# Mutations in a minibinder against a TfoX C-terminal domain protein

The target was a TfoX C-terminal domain-containing protein from Planctomycetota.

Target sequence: MPDDCTPIAQLRNLGVACERDLNAVQIYTLGDIKELGIEKTFEVLMLGRIARGARHRNGGGTTFNAVYLYALYGAVHDIDWRAIPDVKKSRFKELTARMRKEHGS

Starting binder, the first reference: MRRLSRRERRRRRRRRARIEALRRRAKEFREMQRIAARSGPNSSEIVEFFARLIRRARRRIRRLAQ

Computed backbone of the complex, before any changes:
Amino acid sequence: MPDDCTPIAQLRNLGVACERDLNAVQIYTLGDIKELGIEKTFEVLMLGRIARGARHRNGGGTTFNAVYLYALYGAVHDIDWRAIPDVKKSRFKELTARMRKEHGS
Amino acid sequence: MRRLSRRERRRRRRRRARIEALRRRAKEFREMQRIAARSGPNSSEIVEFFARLIRRARRRIRRLAQ
Repeated sequence: MPDDCTPIAQLRNLGVACERDLNAVQIYTLGDIKELGIEKTFEVLMLGRIARGARHRNGGGTTFNAVYLYALYGAVHDIDWRAIPDVKKSRFKELTARMRKEHGS
Repeated sequence: MRRLSRRERRRRRRRRARIEALRRRAKEFREMQRIAARSGPNSSEIVEFFARLIRRARRRIRRLAQ
């Protein structure tokens, strides 16, 4: 199990692209993700993408994908994103769909 | 009125650059905050998250400007 000081790019399921996006909102480590919570971390990540897409091109809203929630959950629990519990997948799909409906195009 | 040394001019440029970078970050956080305020899951908590980041950036700017 990685410790709470572990940088985001060193976590399972996550890489340098996710680390860059989360660092932009001052989320740097596993501990920061745990403190904010997986669902709020996902929302903040998606909001950053929306804001950048709105400034550069319309259409960046296609980035709403539940796999990011799976990846965050797995990073926190040290589980491959493909192997997270089915009940969690269902909840994460509902959250993602809600975000897409309220912020997406 | 006296000329600043090269070392002093470099320090002032670095400080101005740091302040400007913080202003850009705060502007970005405010844009994300506005989007979150329109609607979404946990919108009030996310708005407060960005409010904290904006306050932190503003405090850092004030310290650099002293």

All structures and binding outcomes described here were computed by a prediction model rather than measured.

## Step 1: Glu8Ser

The Glu8Ser mutation was predicted to spare affinity. This position in the binder's first helix made no steady target contact as either glutamate or serine, and the starting design remained the reference.

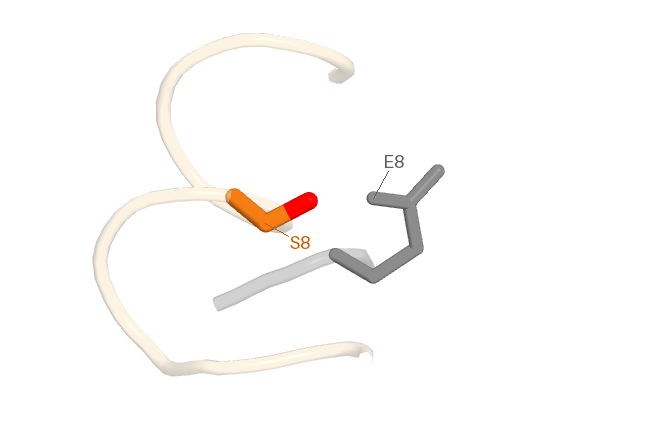
Glu8Ser, with the old side chain gray and the new one orange; target residues, blue in close-ups, were too distant to draw here. Here and below, any dashes link polar atoms that lie close in one sampled model; the description keeps to bonds found in a majority of the models.

## Step 2: Arg25Glu+Ser39Lys+Phe49Lys+Leu53Gly

Predicted binding under Arg25Glu+Ser39Lys+Phe49Lys+Leu53Gly was severely impaired, and the binder could not be placed reliably. In its second helix, Phe49 had rested against target Ile27, Leu36 and Val44, and Leu53 against target Val25 and Gln26. Putting a charge on this largely nonpolar surface and removing the leucine side chain were plausible costs, though neither was tested alone.

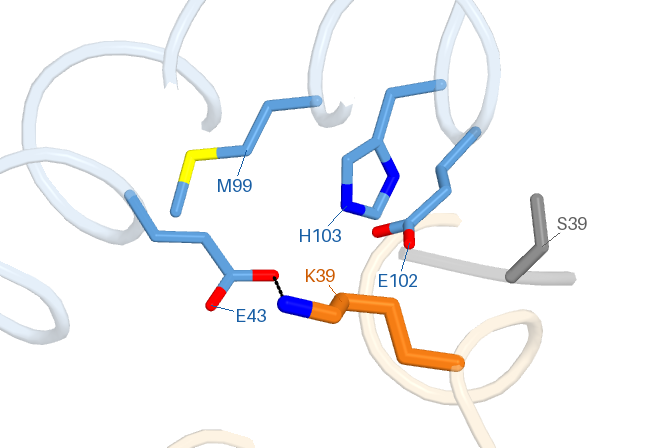
Ser39Lys beside target Glu43, Met99, Glu102 and His103.

## Step 3: Gly40Ser+Pro41Leu+Phe49Tyr+Arg60Phe

With Gly40Ser+Pro41Leu+Phe49Tyr+Arg60Phe applied, modelled binding was greatly reduced. In the loop between the binder's helices, the Gly40 backbone had hydrogen-bonded to target Glu102, while Pro41 lay against target Glu43, Leu95, Arg98 and Met99. Binder Arg60 had only grazed target Gln26. No dependable complex emerged to show which change mattered.

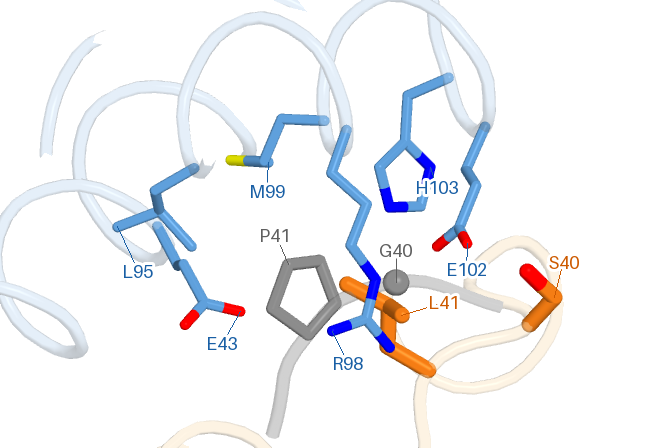
Pro41Leu and Gly40Ser laid onto the reference pose, near target Glu43, Arg98, Met99 and Glu102.

## Step 4: Glu8Ser+Gly40Ser+Pro41Leu+Asn42His

Incorporating Glu8Ser+Gly40Ser+Pro41Leu+Asn42His boosted predicted affinity greatly, and this variant became the reference. Binder His42 kept the asparagine's hydrogen bond to target Glu43, added one to target His103, and settled against target Leu47 and Met99. Leu41 retained the proline's contacts with target Arg98 and Met99, and binder Phe50 now reached target Leu47. The backbone hydrogen bonds from binder positions 39 and 40 disappeared.

An imidazole ring offers hydrogen-bonding nitrogens and a flat packing face, which may suit this mixed polar and nonpolar site. Gly40Ser and Pro41Leu had also appeared in step 3, among different companions, but no comparison isolated the source of the gain.

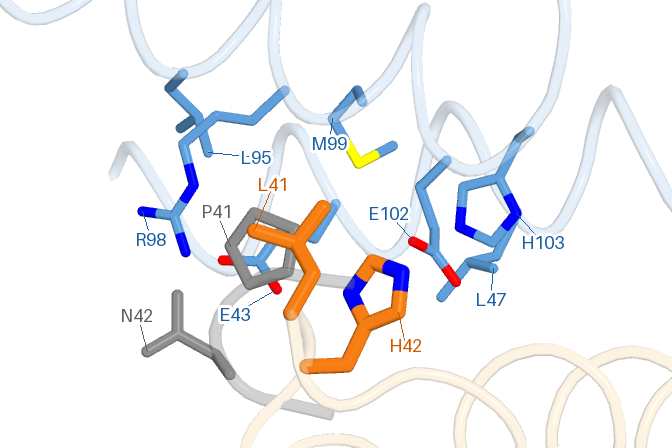
Pro41Leu and Asn42His among target Glu43, Leu47, Arg98, Met99 and His103.

## Step 5: Ser39Ile

The Ser39Ile mutation severely compromised computed affinity. The loop serine had hydrogen-bonded to target Glu102. Isoleucine gave up that bond but touched a wider area, including target Leu47, Phe64 and Met99. Meanwhile binder Leu41 and His42 lost target Met99, and His42 also lost target Leu47. The branched side chain appeared to gain its packing at its neighbours' expense.

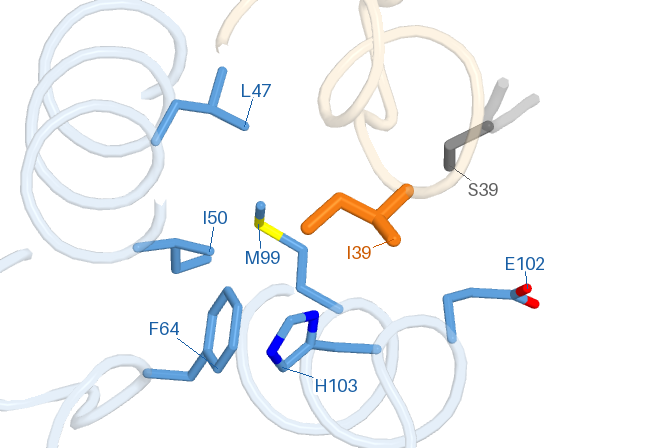
Ser39Ile among target Leu47, Phe64, Met99, Glu102 and His103.

## Step 6: Glu28Asp

Predicted binding under Glu28Asp was preserved. The glutamate in the first helix had no steady partner, whereas aspartate formed a salt bridge with target Arg55. Ion pairs at an interface's edge compete with water, which may explain the lack of benefit. The mutation was not kept.

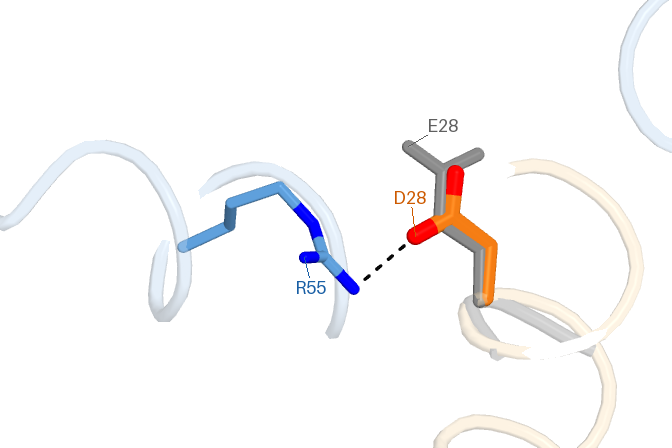
Glu28Asp beside target Arg55.

## Step 7: Arg56Glu

With Arg56Glu applied, binding was expected to fall sharply. Arg56, in the second helix, had lain against target Gln26 and hydrogen-bonded to it, while glutamate made no lasting contact. Arginine's reach and hydrogen-bond donors probably secured this end of the interface.

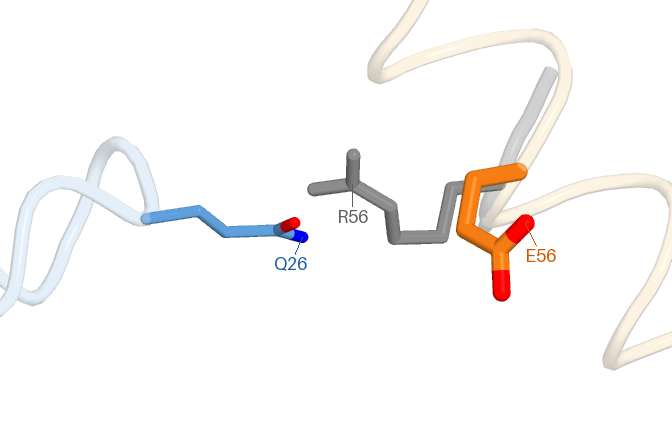
Arg56Glu beside target Gln26.

## Step 8: Arg25Gln+Glu45Tyr+Phe50Lys+Leu53Asn

Incorporating Arg25Gln+Glu45Tyr+Phe50Lys+Leu53Asn greatly reduced predicted affinity and left the binder's placement uncertain. Glu45 had formed a salt bridge with target Lys40, and Phe50 had covered target Val44 and Leu47. The set removed that acid and made binder positions 50 and 53 polar, and any of these changes could have contributed.

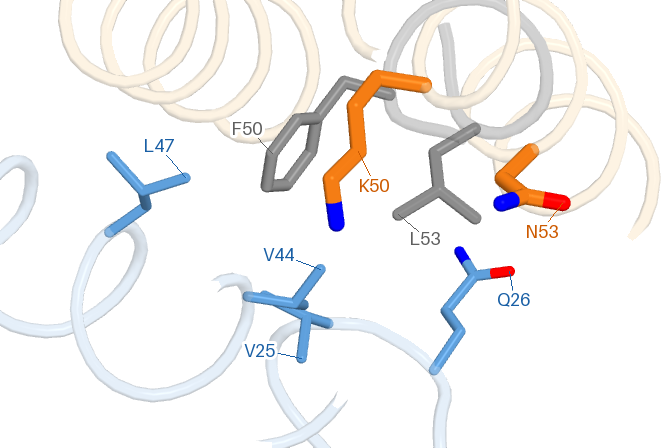
Phe50Lys and Leu53Asn laid onto the reference pose, near target Val25, Gln26, Val44 and Leu47.

## Step 9: Met32Phe+Ile35Lys+Leu41Ser+Arg56Glu

The Met32Phe+Ile35Lys+Leu41Ser+Arg56Glu mutations severely compromised modelled affinity, yielding no trustworthy complex. Arg56Glu had already been costly alone. Replacing Ile35, which had touched target Leu47 and Ala51, with a charged residue may have added to the damage, as may the changes at binder positions 32 and 41.

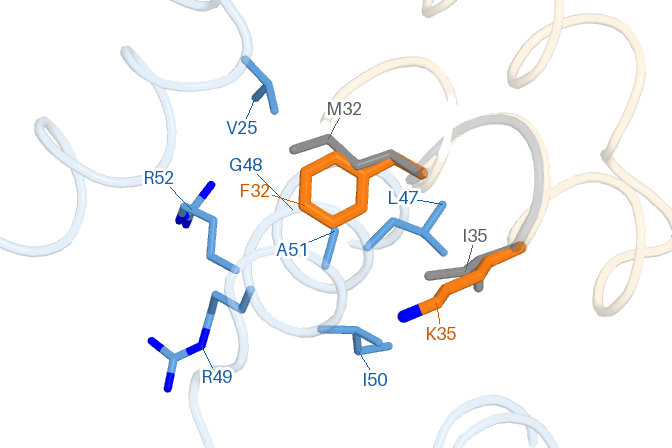
Met32Phe and Ile35Lys laid onto the reference pose, near target Val25, Leu47, Gly48 and Ala51.

## Step 10: Phe49Tyr

Computed binding under Phe49Tyr was preserved, and the reference stood. The ring stayed against target Leu36 and Val44, losing target Ile27 but gaining a hydrogen bond to the backbone of target Val25, apparently an even trade. This mutation alone was therefore an unlikely explanation for step 3.

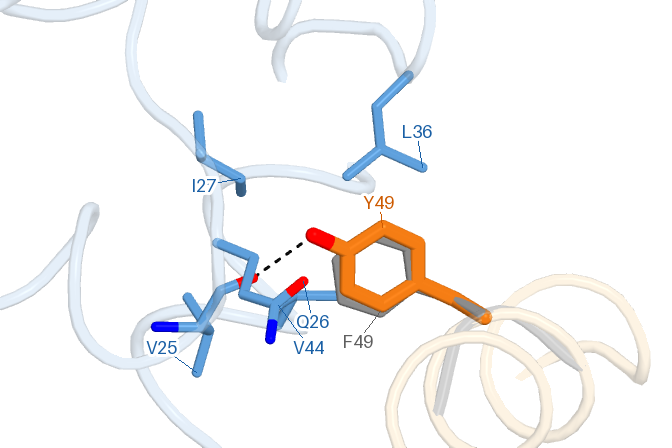
Phe49Tyr among target Val25, Ile27, Leu36 and Val44.

## Step 11: Ala36Val+Ser43Gln+Glu45Tyr+Phe49Met

With Ala36Val+Ser43Gln+Glu45Tyr+Phe49Met applied, predicted binding dropped steeply, and no clear binding mode remained. Valine added bulk where Ala36 had met target Leu47, tyrosine could not keep the salt bridge to target Lys40, and methionine replaced a rigid ring with a flexible chain. Their effects could not be separated.

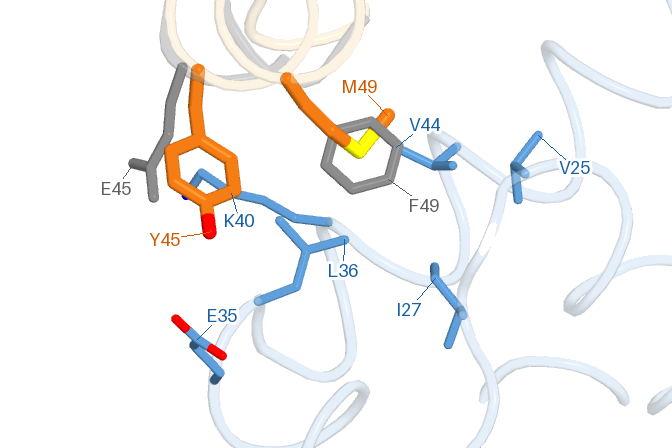
Phe49Met and Glu45Tyr laid onto the reference pose, near target Ile27, Leu36, Lys40 and Val44.

## Step 12: Met32Ala

Incorporating Met32Ala boosted predicted affinity, and the variant became the new reference. Methionine had extended from the first helix to target Val25, Gly48 and Ala51, whereas alanine touched target Leu47. Binder Arg25 now lay against target Ala24, and binder Glu28 against target Arg52.

Removing bulk may have let the helix seat more comfortably. The gain came even though binder Ile35 lost target Ala51 and Arg25 approached the like charge of target Arg52.

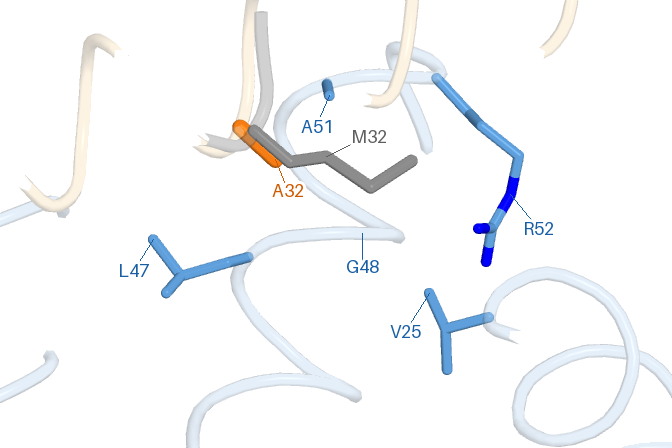
Met32Ala among target Val25, Leu47, Gly48, Ala51 and Arg52.

## Step 13: Arg25Lys+Glu28Leu+Glu45Asp+Phe49Leu

The Arg25Lys+Glu28Leu+Glu45Asp+Phe49Leu mutations were predicted to compromise affinity severely. Three of them conserved charge or hydrophobicity, yet the binder found no convincing position. Aspartate may have been too short for target Lys40, or leucine too small to replace the Phe49 ring, but the cause remained unresolved.

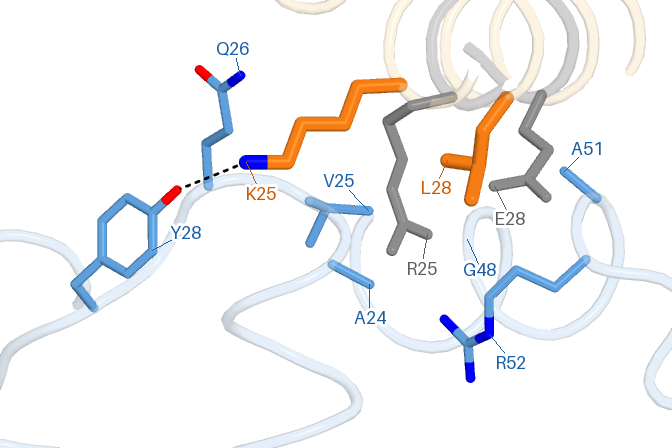
Glu28Leu and Arg25Lys near target Ala24, Val25, Ala51 and Arg52.

## Step 14: Arg25Val

Modelled binding under Arg25Val was greatly impaired, with no reliable arrangement of the two chains. The mutation removed a possible repulsion with target Arg52, but also the long side chain that had touched target Ala24. That modest contact hardly explained so large a loss, and valine's low helix propensity may have contributed.

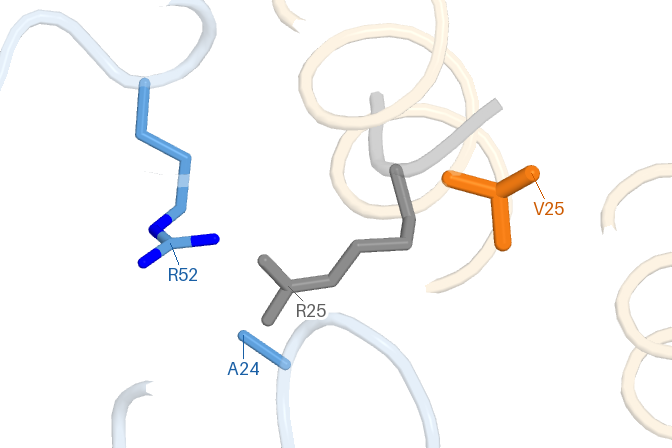
Arg25Val laid onto the reference pose, near target Ala24 and Arg52.

## Step 15: Phe29Trp

With Phe29Trp applied, predicted binding was maintained. In the first helix, phenylalanine had rested on target Val25. Tryptophan instead met target Gln26 and hydrogen-bonded to the backbone of target Ala24, while binder Phe49 picked up target Val25. The site seemed to accept either ring, and the reference kept phenylalanine.

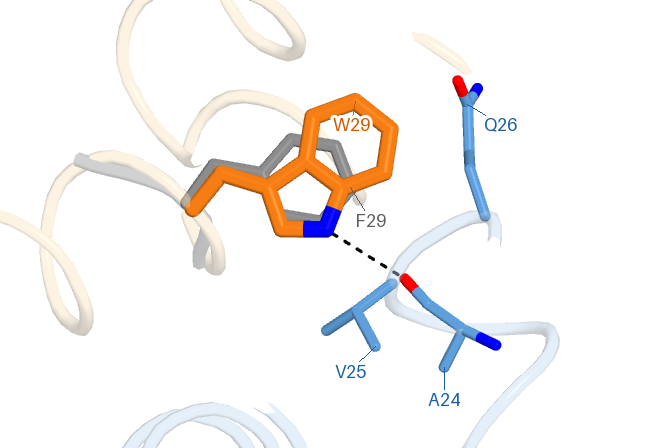
Phe29Trp beside target Ala24, Val25 and Gln26.

## Step 16: Leu41Met+His42Met+Phe49Tyr+Phe50His

Incorporating Leu41Met+His42Met+Phe49Tyr+Phe50His sharply reduced computed affinity and left the complex ill defined. Methionine could not reproduce the hydrogen bonds from His42 to target Glu43 and His103, and His50 put a polar ring where phenylalanine had covered target Val44 and Leu47. Both were likelier causes than the previously tolerated Phe49Tyr.

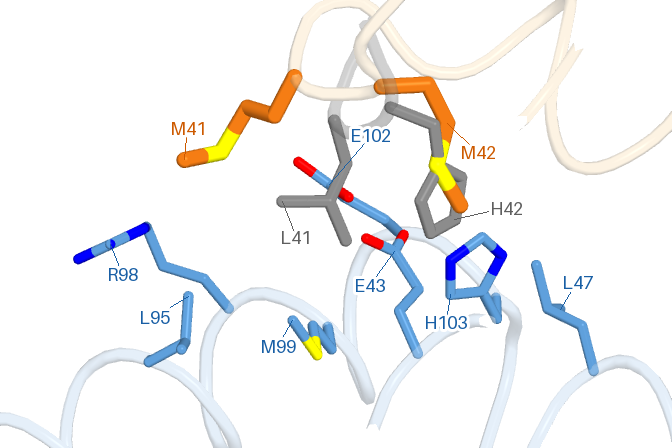
His42Met and Leu41Met among target Glu43, Leu47, Arg98, Met99 and His103.

## Step 17: Ser39Ile

The Ser39Ile mutation, now made alongside Ala32, again severely compromised predicted affinity. This time the binder could not be positioned with confidence. The repeat supported the inference that the site beside target Glu102 favored a small hydrogen-bonding side chain.

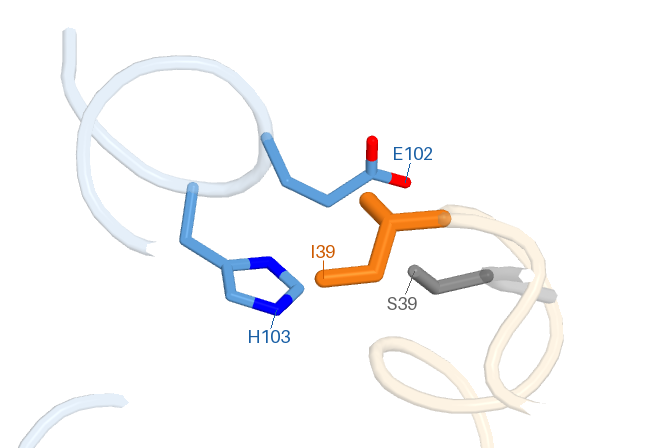
Ser39Ile laid onto the reference pose, near target Glu102 and His103.

## Step 18: Arg25His+Glu28Asp+His42Asn+Arg59Glu

Predicted binding under Arg25His+Glu28Asp+His42Asn+Arg59Glu was greatly impaired, and the bound geometry was uncertain. Binder Arg59 had no steady target partner. Suspicion fell instead on the loss of Arg25, already sensitive in step 14, and of the His42 ring that had covered target Leu47 and Met99.

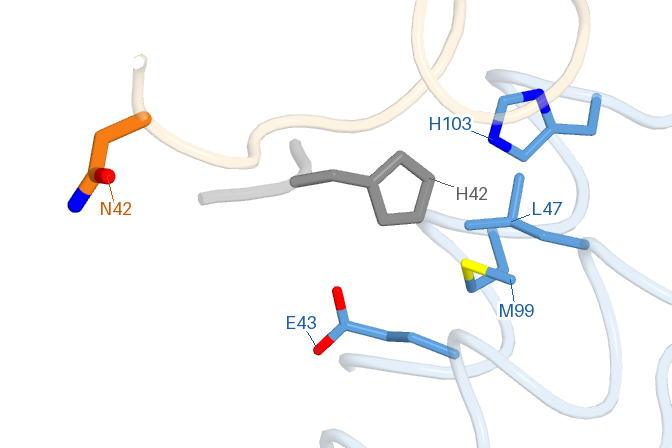
His42Asn laid onto the reference pose, near target Glu43, Leu47, Met99 and His103.

## Step 19: Ala32Gly

With Ala32Gly applied, binding was expected to be maintained. Glycine only brushed target Leu47 and Ala51, suggesting that the benefit of Met32Ala came more from removing bulk than from alanine's own packing. Alanine was retained.

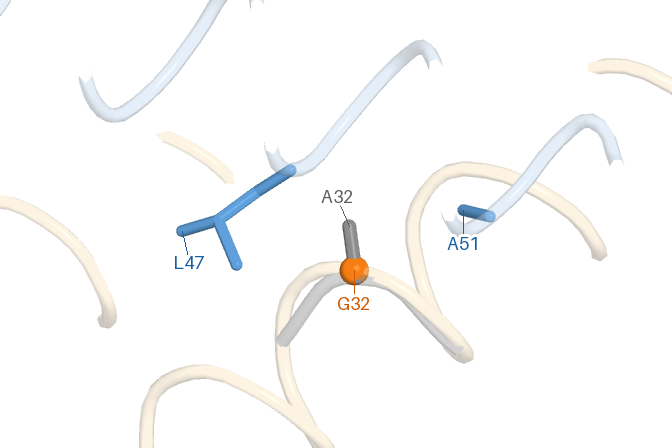
Ala32Gly beside target Leu47 and Ala51.

## The resulting design

The best design was the reference from step 12, carrying Glu8Ser+Met32Ala+Gly40Ser+Pro41Leu+Asn42His. It was predicted to bind far better than the starting binder, with a confidently modelled interface.

Final sequence: MRRLSRRSRRRRRRRRARIEALRRRAKEFREAQRIAARSSLHSSEIVEFFARLIRRARRRIRRLAQ

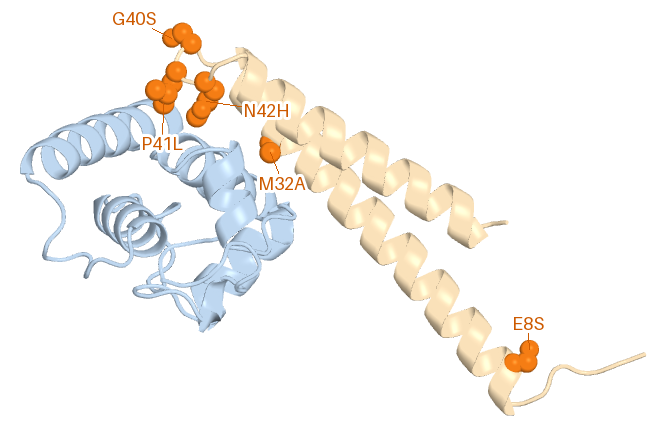
The whole final complex, with the target pale blue, the binder pale orange and side chains that differ from the start as orange spheres.

## What this target wants from a binder

In the binder's loop, the predictions favored a small polar Ser39 facing target Glu102, a nonpolar Leu41 against target Arg98 and Met99, and His42 bridging target Glu43 and His103. The latter two were supported only as part of a group.

In the first helix, they favored a small residue at position 32, with Ile35 also meeting target Leu47. Position 25 preferred arginine to valine, and position 29 accepted phenylalanine or tryptophan.

In the second helix, they favored a hydrophobic face of Ile46, Phe49 or Tyr49, Phe50 and Leu53 over the patch around target Val25, Leu36, Val44 and Leu47. This face was flanked by Glu45, paired with target Lys40, and Arg56, hydrogen-bonded to target Gln26. Of these binder positions, only 49 and 56 were probed singly.

The clearest mutations to avoid were Ser39Ile, Arg56Glu and Arg25Val. Combinations that put charged or small polar residues on the hydrophobic face also fared poorly, and new contacts at binder positions 28, 29 and 49 brought no predicted gain by themselves.